# Minibinder design against an acyl-CoA thioesterase

The target is an acyl-CoA thioesterase from Alphaproteobacteria.

Target sequence: MNAPLISQRPRAGCFSTPIFPAQANHYGTLFAGEALSLMSRAAVLAAAEHAAGDVVMAACSGITFKAPVRVGDVLHLSARVVRSGRASLTVHVEGCAGALGRQETSPVLDGLFQMVAVDADGRPRPISLKGSSHREVA

Starting minibinder: NYNKQYNKQMKKVMKKYLKYLKKKNEELYKKFKVLFDKYLKQKDGEMTEELRQEFAEIQQDIEALLSSQ

The two are predicted to dock like this:
């Protein structure tokens, strides 16, 4: 393969964000709660794209802060649906951080997020409705 | 104390992002420079709610820039 034909576009739930001092302690380390909030945003975006609609978070598990994230760094979050049930999804979120303007990154965050697809009233709804949906996913 | 260390960290981060934005996106550089100058004019470096909101908005713009690369 000598010619790449397609540039990559970011998936929902994959984004890069600056880390500013309001999100960090006085040692310059990202607060765990802020990191979790960013991971949750990634999880919601990935889950909502997969479910083609609104989702809510039911739980998270296995949250690991692998290394400190420093103020001024860029945090790169990547979320992927790894399991899908009738109305439920499990999203795996990973985070890597690196210096602004540098391509080198190191893993810093990992976790699982349990999501539920919901209707307009906030009740669980089926994610894929074969026979009642105008859309097909191959 | 937190305010003194926070202000020191804030200035350091802002200068790093100004340098980066000057090379990458002149419009965002100009916007960020205005906000940085406003921040420096406050007596003790304390952010008003209006200025805090302006920084939150530009953080989203910088996020969009970083995510498009």
């Amino acid at each position: 393969m000598n010619a790449p034909l397609i540039s990559q576009r970011p998936r929902a739930g994959c984004f890069s964000t600056p880390i500013f001092p309001a999100q960090a302690n006085h040692y310059g380390t990202l607060f765990a709660g802020e990191a979790l909030s960013l991971m949750s945003r990634a999880a919601v975006l990935a889950a909502a794209e997969h479910a083609a609609g609104d989702v809510v978070m039911a739980a998270c598990s296995g949250i690991t802060f692998k290394a400190p994230v420093r103020v001024g760094d860029v945090l790169h979050l990547s979320a992927r649906v790894v399991r899908s049930g009738r109305a439920s999804l499990t999203v795996h979120v990973e985070g890597c951080a690196g210096a602004l303007g540098r391509q080198e990154t190191s893993p810093v965050l990992d976790g699982l997020f349990q999501m539920v697809a919901v209707d307009a009233d906030g009740r669980p709804r089926p994610i894929s409705l074969k026979g009642s949906s105008h859309r097909e996913v191959a | 104390n937190y305010n003194k260390q926070y202000n020191k960290q804030m200035k350091k981060v802002m200068k790093k992002y100004l340098k980066y934005l000057k090379k990458k996106n002149e419009e965002l550089y100009k916007k960020f420079k205005v906000l940085f100058d406003k921040y420096l004019k406050q007596k003790d470096g304390e952010m008003t709610e209006e200025l805090r909101q302006e920084f939150a908005e530009i953080q989203q713009d910088i996020e969009a820039l970083l995510s498009s690369q």

Every structure and effect described here is computed, not measured.

## Round 1: Y6V, E63V and L66H

In the binder's first helix, Tyr6 rests on target Pro21. In its third helix, Glu63 contacts target Phe15, hydrogen-bonds to Thr17 and forms a salt bridge with Arg41, while Leu66 lies against target Ser16, Pro18 and Val74. Following these mutations, the complex is predicted to be much less stable, so the starting sequence remains the working design.

The binder shifts. Val6 only grazes target Tyr27 and Gly28, Val63 meets Phe15 and Arg41 without polar bonds, and His66 touches only Phe15. Histidine may suit leucine's largely nonpolar site poorly, and valine cannot pair with arginine, but the effects cannot be separated.

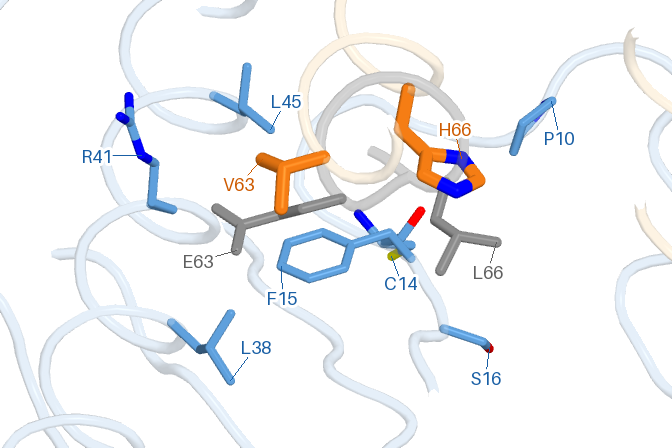
E63V and L66H near target Phe15, Ser16 and Arg41, with the old binder laid onto the new pose, old side chains in gray, new ones in orange and target residues in blue. These views use one predicted model apiece and draw its polar contacts as dashes; a bond that most other predictions lack is treated as absent in the text.

## Round 2: Q5E, Y6V and E63S

Binder Gln5 brushes target His26, while Tyr6 and Glu63 hold the contacts described above. The predicted consequence for binding is no net effect, and the working design stands.

Glu5 and Val6 make no lasting contact. Ser63 gives up the salt bridge but touches target Thr17 and hydrogen-bonds to the Ser16 backbone, which may compensate. Neither the Tyr6 ring nor the salt bridge appears indispensable, pointing suspicion in round 1 toward His66 or Val63.

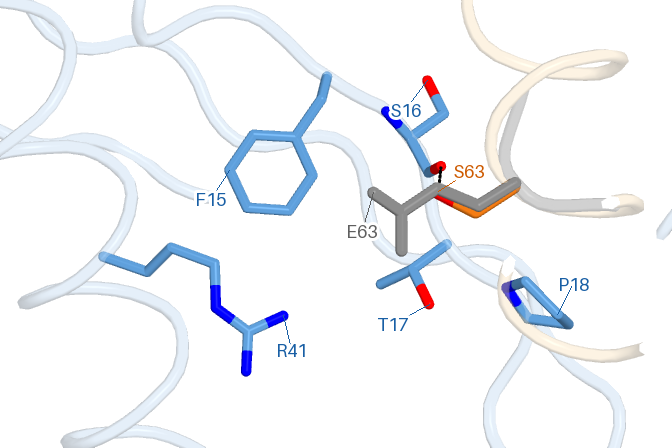
E63S beside target Ser16, Thr17 and Arg41.

## Round 3: Y6M, Y20Q and I62M

Binder Tyr6 touches target Pro21, Tyr20 covers the loop residues Leu100 and Gly101, and Ile62 sits on Pro18. The computed binding call is a large loss, and the mutations are dropped.

Met6 moves to target His26, while Gln20 and Met62 keep their predecessors' partners. Elsewhere, binder Val13, Lys16 and Leu66 lose touch with target Phe20, Leu100 and Pro18, respectively. Flexible side chains may brace the interface less well than a ring and a branched chain, though no single mutation can be blamed.

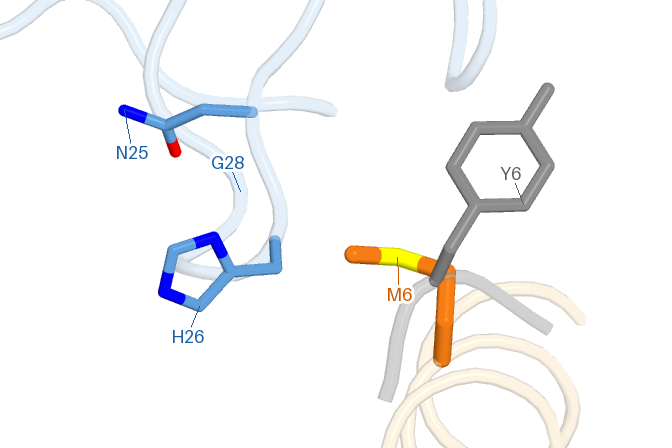
Y6M near target Asn25, His26 and Gly28, with the old binder laid onto the new pose.

## Round 4: Y20H, E63N and S67E

Alongside binder Tyr20 on the target's Leu100 loop and Glu63 at Thr17 and Arg41, this round alters Ser67, which touches target Phe15 and hydrogen-bonds to the Ser16 backbone. If we introduce these mutations, we see much looser predicted binding, so none is kept.

The variant has no reliable pose from which to read contacts. A long, charged glutamate may fit badly where serine approaches the target's strand, but the other mutations could matter as much.

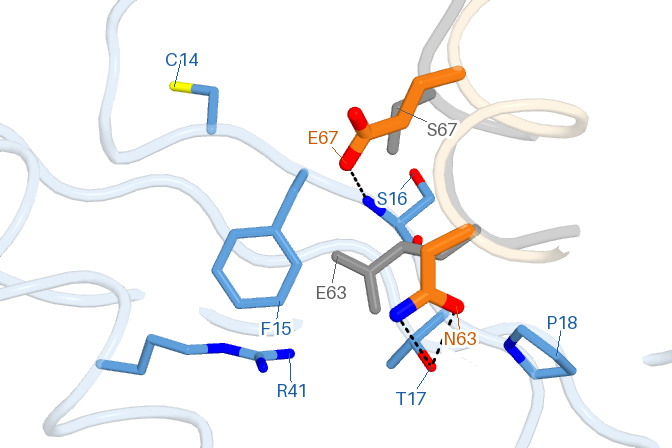
E63N and S67E beside target Phe15, Ser16, Thr17 and Arg41.

## Round 5: S67T

Binder Ser67, near the end of the third helix, again starts against target Phe15 and the Ser16 backbone. Following S67T alone, the modelled complex is more stable, and this becomes the working design.

Thr67 preserves both interactions and also reaches target Pro10. Threonine keeps the hydroxyl and adds a methyl group, which probably supplies extra nonpolar contact without sacrificing the hydrogen bond.

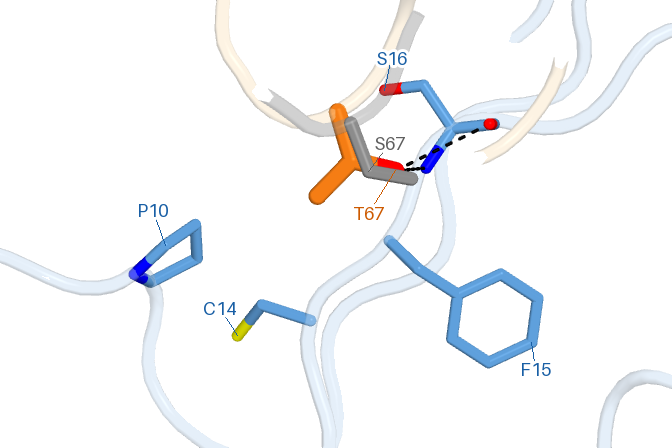
S67T with target Pro10, Phe15 and Ser16.

## Round 6: E54D, F55V and I58V

Binder Glu54, Phe55 and Ile58 lie in the third helix, none in steady contact with the target. Each is shortened, and what follows is a predicted enhancement of binding. All three join Thr67 in the working design.

Val55 now meets target Phe20, while Asp54 and Val58 stay off the interface. Binder Val13, Tyr20 and Gln59 stop packing against target Gly72, Gly101 and Pro18, respectively. Smaller side chains may let the helix settle around Phe20, but the credit belongs to the set.

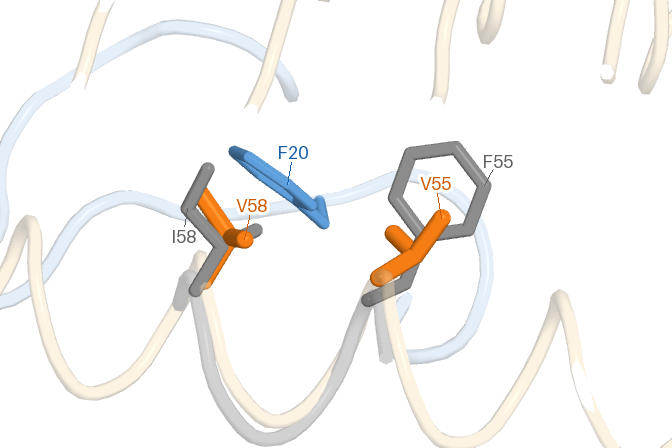
F55V and I58V near target Phe20.

## Round 7: N1S, V13I and A56Y

Binder Val13, in the first helix, nestles among target Phe20, Pro21 and Val71. Asn1 at the terminus and Ala56 in the third helix have no steady partners. The computed binding call is a loss, and the working design is unchanged.

Ser1 and Tyr56 remain unengaged, while Ile13 trades target Pro21 for Gly72. Binder Gln9 loses its hydrogen bond to the target His26 backbone, and Tyr17 stops packing on Gly72. Isoleucine's extra carbon may crowd a snug site.

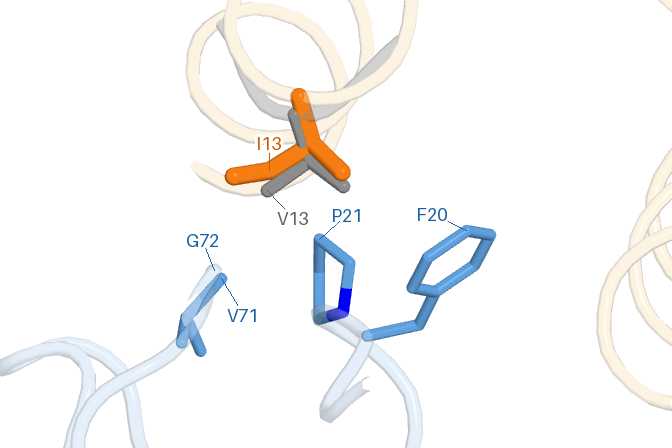
V13I among target Phe20, Pro21, Val71 and Gly72.

## Round 8: N1S

Binder Asn1 has no lasting target contact. If we introduce N1S by itself, predicted binding holds steady, and it is not adopted.

Ser1 is equally detached, making it an unlikely cause of the loss in round 7.

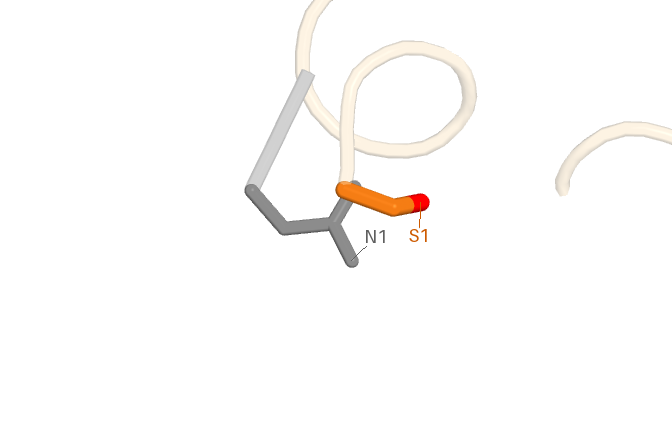
N1S, with no target residue close enough to draw.

## Round 9: Q5K

Binder Gln5 only skims target His26. Following Q5K, the complex is predicted to be about as stable, so Gln5 stays.

Lys5 skims the same residue. With glutamate also tolerated in round 2, charge seems to matter little at this edge.

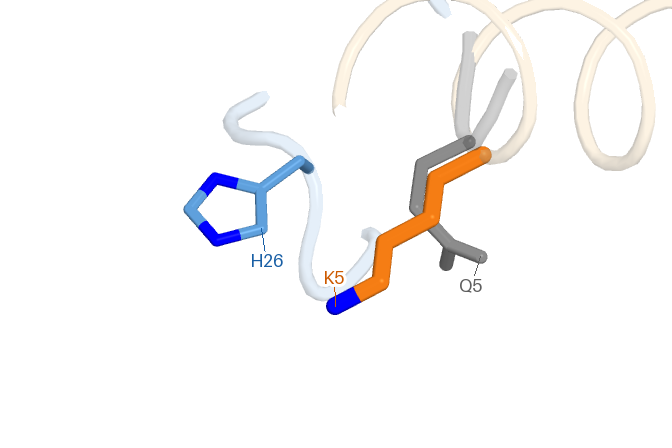
Q5K beside target His26.

## Round 10: Y29H

Binder Tyr29 sits in the second helix without a steady target partner. Changing it to histidine has no net effect on modelled binding, and the working design stands.

His29 has no partner either, which likely explains the indifference.

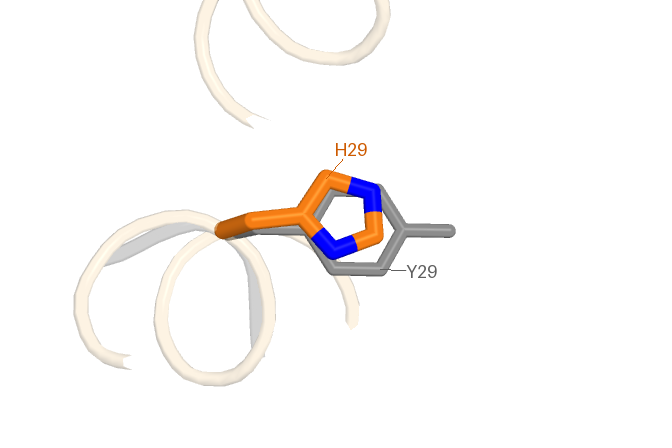
Y29H, with no target residue within drawing range.

## Round 11: V13I, N25A and R52K

Binder Val13 contacts target Phe20, Pro21 and Val71, whereas binder Asn25, in a loop, and Arg52, in the third helix, are off the interface. The predicted binding call is a large loss, and the set is discarded.

Ala25 and Lys52 gain no contacts, and Ile13 again exchanges target Pro21 for Gly72. Binder Tyr17 loses both its packing and its backbone hydrogen bond at Gly72, and Met10 picks up target Phe20 as Phe32 leaves it. The repeat suggests that isoleucine displaces Tyr17, although its companions may deepen the loss.

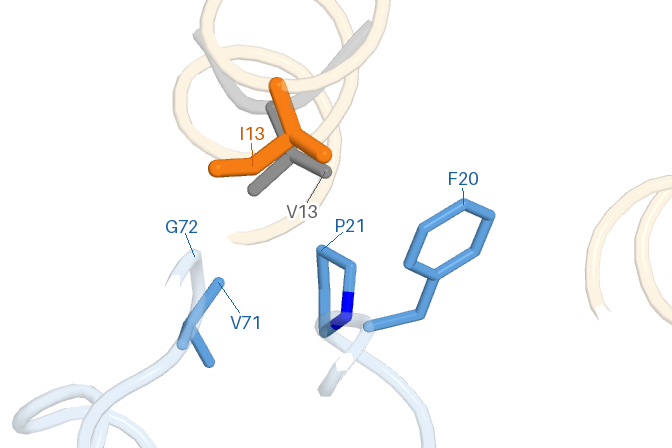
V13I with target Phe20, Pro21, Val71 and Gly72.

## Round 12: A56Y

Binder Ala56 makes no steady contact with the target. If we introduce A56Y alone, we see essentially unchanged predicted binding, and alanine is retained.

Tyr56 finds no partner despite its size. Since N1S is also neutral alone, V13I is the likeliest cause of the round 7 loss.

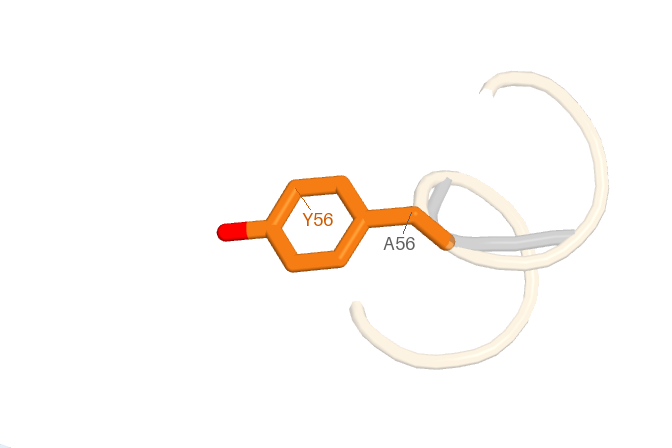
A56Y, with no target residue near enough to show.

## Round 13: Q5H, Q9W and T67V

Binder Gln5 grazes target His26, and Gln9 rests on Pro21 while hydrogen-bonding to the backbone of target Asn25 and His26. Binder Thr67 engages target Pro10, Phe15 and the Ser16 backbone. Following these mutations, the computed complex is far less stable, and they are set aside.

No dependable pose emerges. Tryptophan may be too bulky beside the target's His26 loop, and valine mimics threonine's shape without its hydroxyl. Either could contribute.

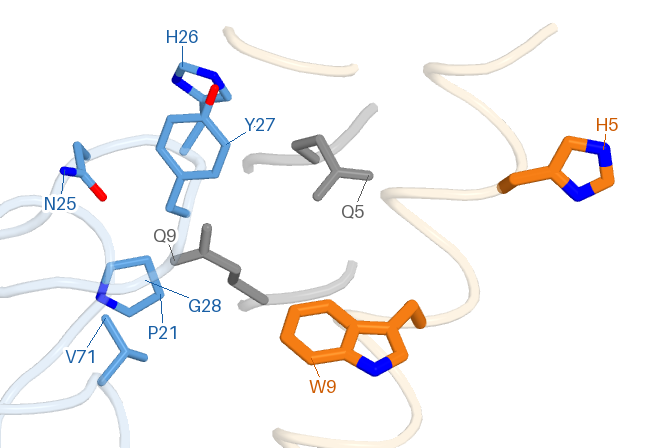
Q9W and Q5H near target Pro21, Asn25 and His26, with the variant laid onto the earlier design's pose.

## Round 14: Y2W, Q9M and M10V

In the first helix, binder Tyr2 lies on target His26, Gln9 bonds to that loop's backbone, and both Gln9 and Met10 touch target Pro21. What follows from these mutations is no net effect on predicted binding, so the working design stays.

Trp2 and Val10 keep the same partners. Met9 loses the hydrogen bonds but contacts target Pro21 and Val71, while binder Val13 regains Gly72 and Tyr17 bonds to the Asp73 backbone. These additions may offset the loss, so the Gln9 bonds appear replaceable.

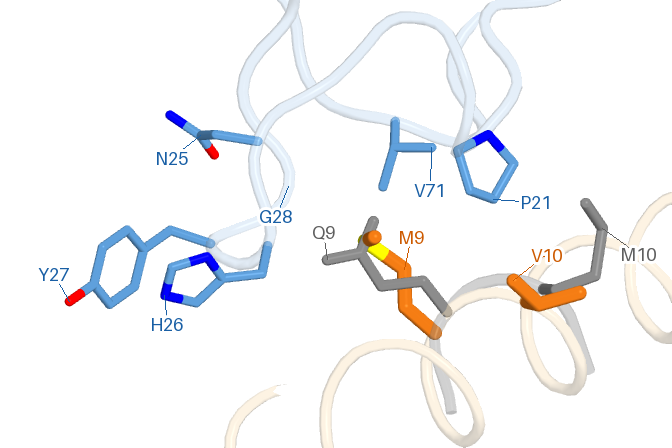
Q9M and M10V near target Pro21, Asn25, His26 and Val71.

## Round 15: Y6F, Q59N and E63K

Binder Tyr6 touches target Pro21, and Glu63 pairs with Arg41. Binder Gln59 lies on target Phe20 and hydrogen-bonds to Gln23 and the Pro18 backbone. The computed binding call is a heavy loss, and nothing is carried forward.

The pose is too uncertain to give contacts. Plausibly, Lys63 is repelled by target Arg41 and Asn59 is too short for glutamine's hydrogen bonds. Y6F is a weaker suspect, since round 2 tolerates valine there.

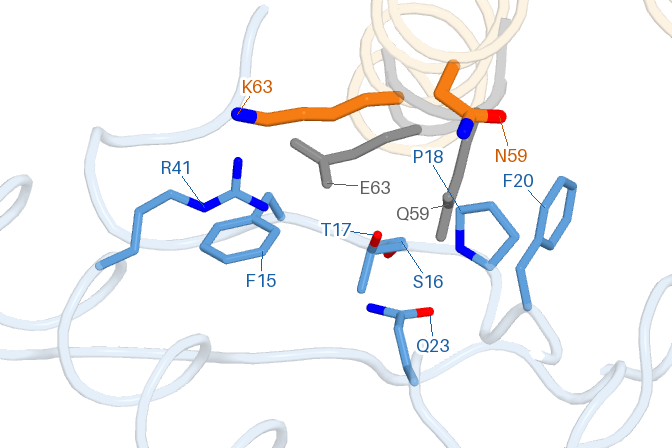
E63K and Q59N near target Pro18, Phe20, Gln23 and Arg41, with the variant laid onto the earlier design's pose.

## Round 16: V13S, I62L and E63Q

Binder Val13 fills the site at target Phe20, Pro21 and Val71, Ile62 sits on Pro18, and Glu63 binds Thr17 and Arg41. If we introduce these mutations, we see far looser predicted binding, and the working design is kept.

The variant cannot be placed with confidence. Serine probably serves the nonpolar site poorly, and leucine changes the shape presented to target Pro18. Gln63 removes a charge, but round 2 shows that this need not be costly.

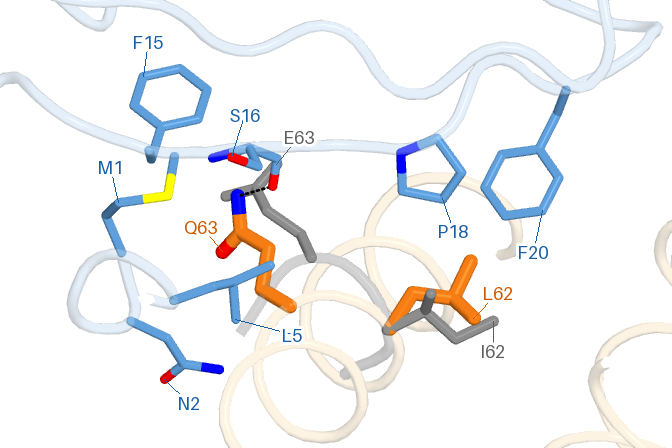
E63Q and I62L near target Phe15, Ser16, Pro18 and Phe20.

## The final design

The best design comes from round 6 and carries E54D, F55V, I58V and S67T. Its interface is confidently modelled, and its predicted binding is far better than that of the start.

Final sequence: NYNKQYNKQMKKVMKKYLKYLKKKNEELYKKFKVLFDKYLKQKDGEMTEELRQDVAEVQQDIEALLTSQ

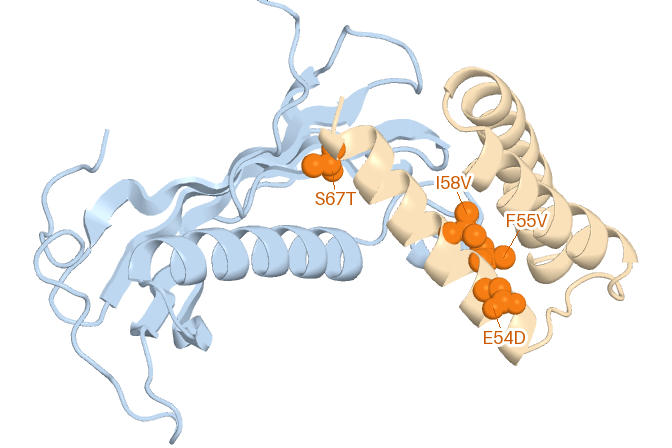
The whole final complex, with the target in pale blue, the binder in pale orange and side chains that differ from the start as orange spheres.

## What this target wants

The predictions favor a close nonpolar fit around target Pro18, Phe20 and Pro21. From the binder's first helix, that means a compact valine at 13 and an undisturbed Tyr17, which reaches target Pro18, Phe20, Leu100 and the Gly72 backbone. Binder Phe32 and Val55 also meet Phe20, the latter alongside the shorter Asp54 and Val58. Binder Tyr20, Ile62 and Leu66 look worth keeping, though their replacements appear only in combinations.

Along the target's Phe15 to Pro18 strand, the predictions favor hydrogen-bonding side chains: binder Gln59, glutamate at 63 (with serine tolerated in one combination) and threonine at 67, the only mutation predicted to help on its own. Binder positions 1, 5, 29 and 56 accept single changes without benefit, and 2, 6, 9 and 10 allow some variation.

The clearest thing to avoid is extra bulk at binder position 13. More tentatively, the predictions disfavor serine there, tryptophan at 9, histidine at 66, a positive charge facing target Arg41 and removal of the hydroxyl at 67.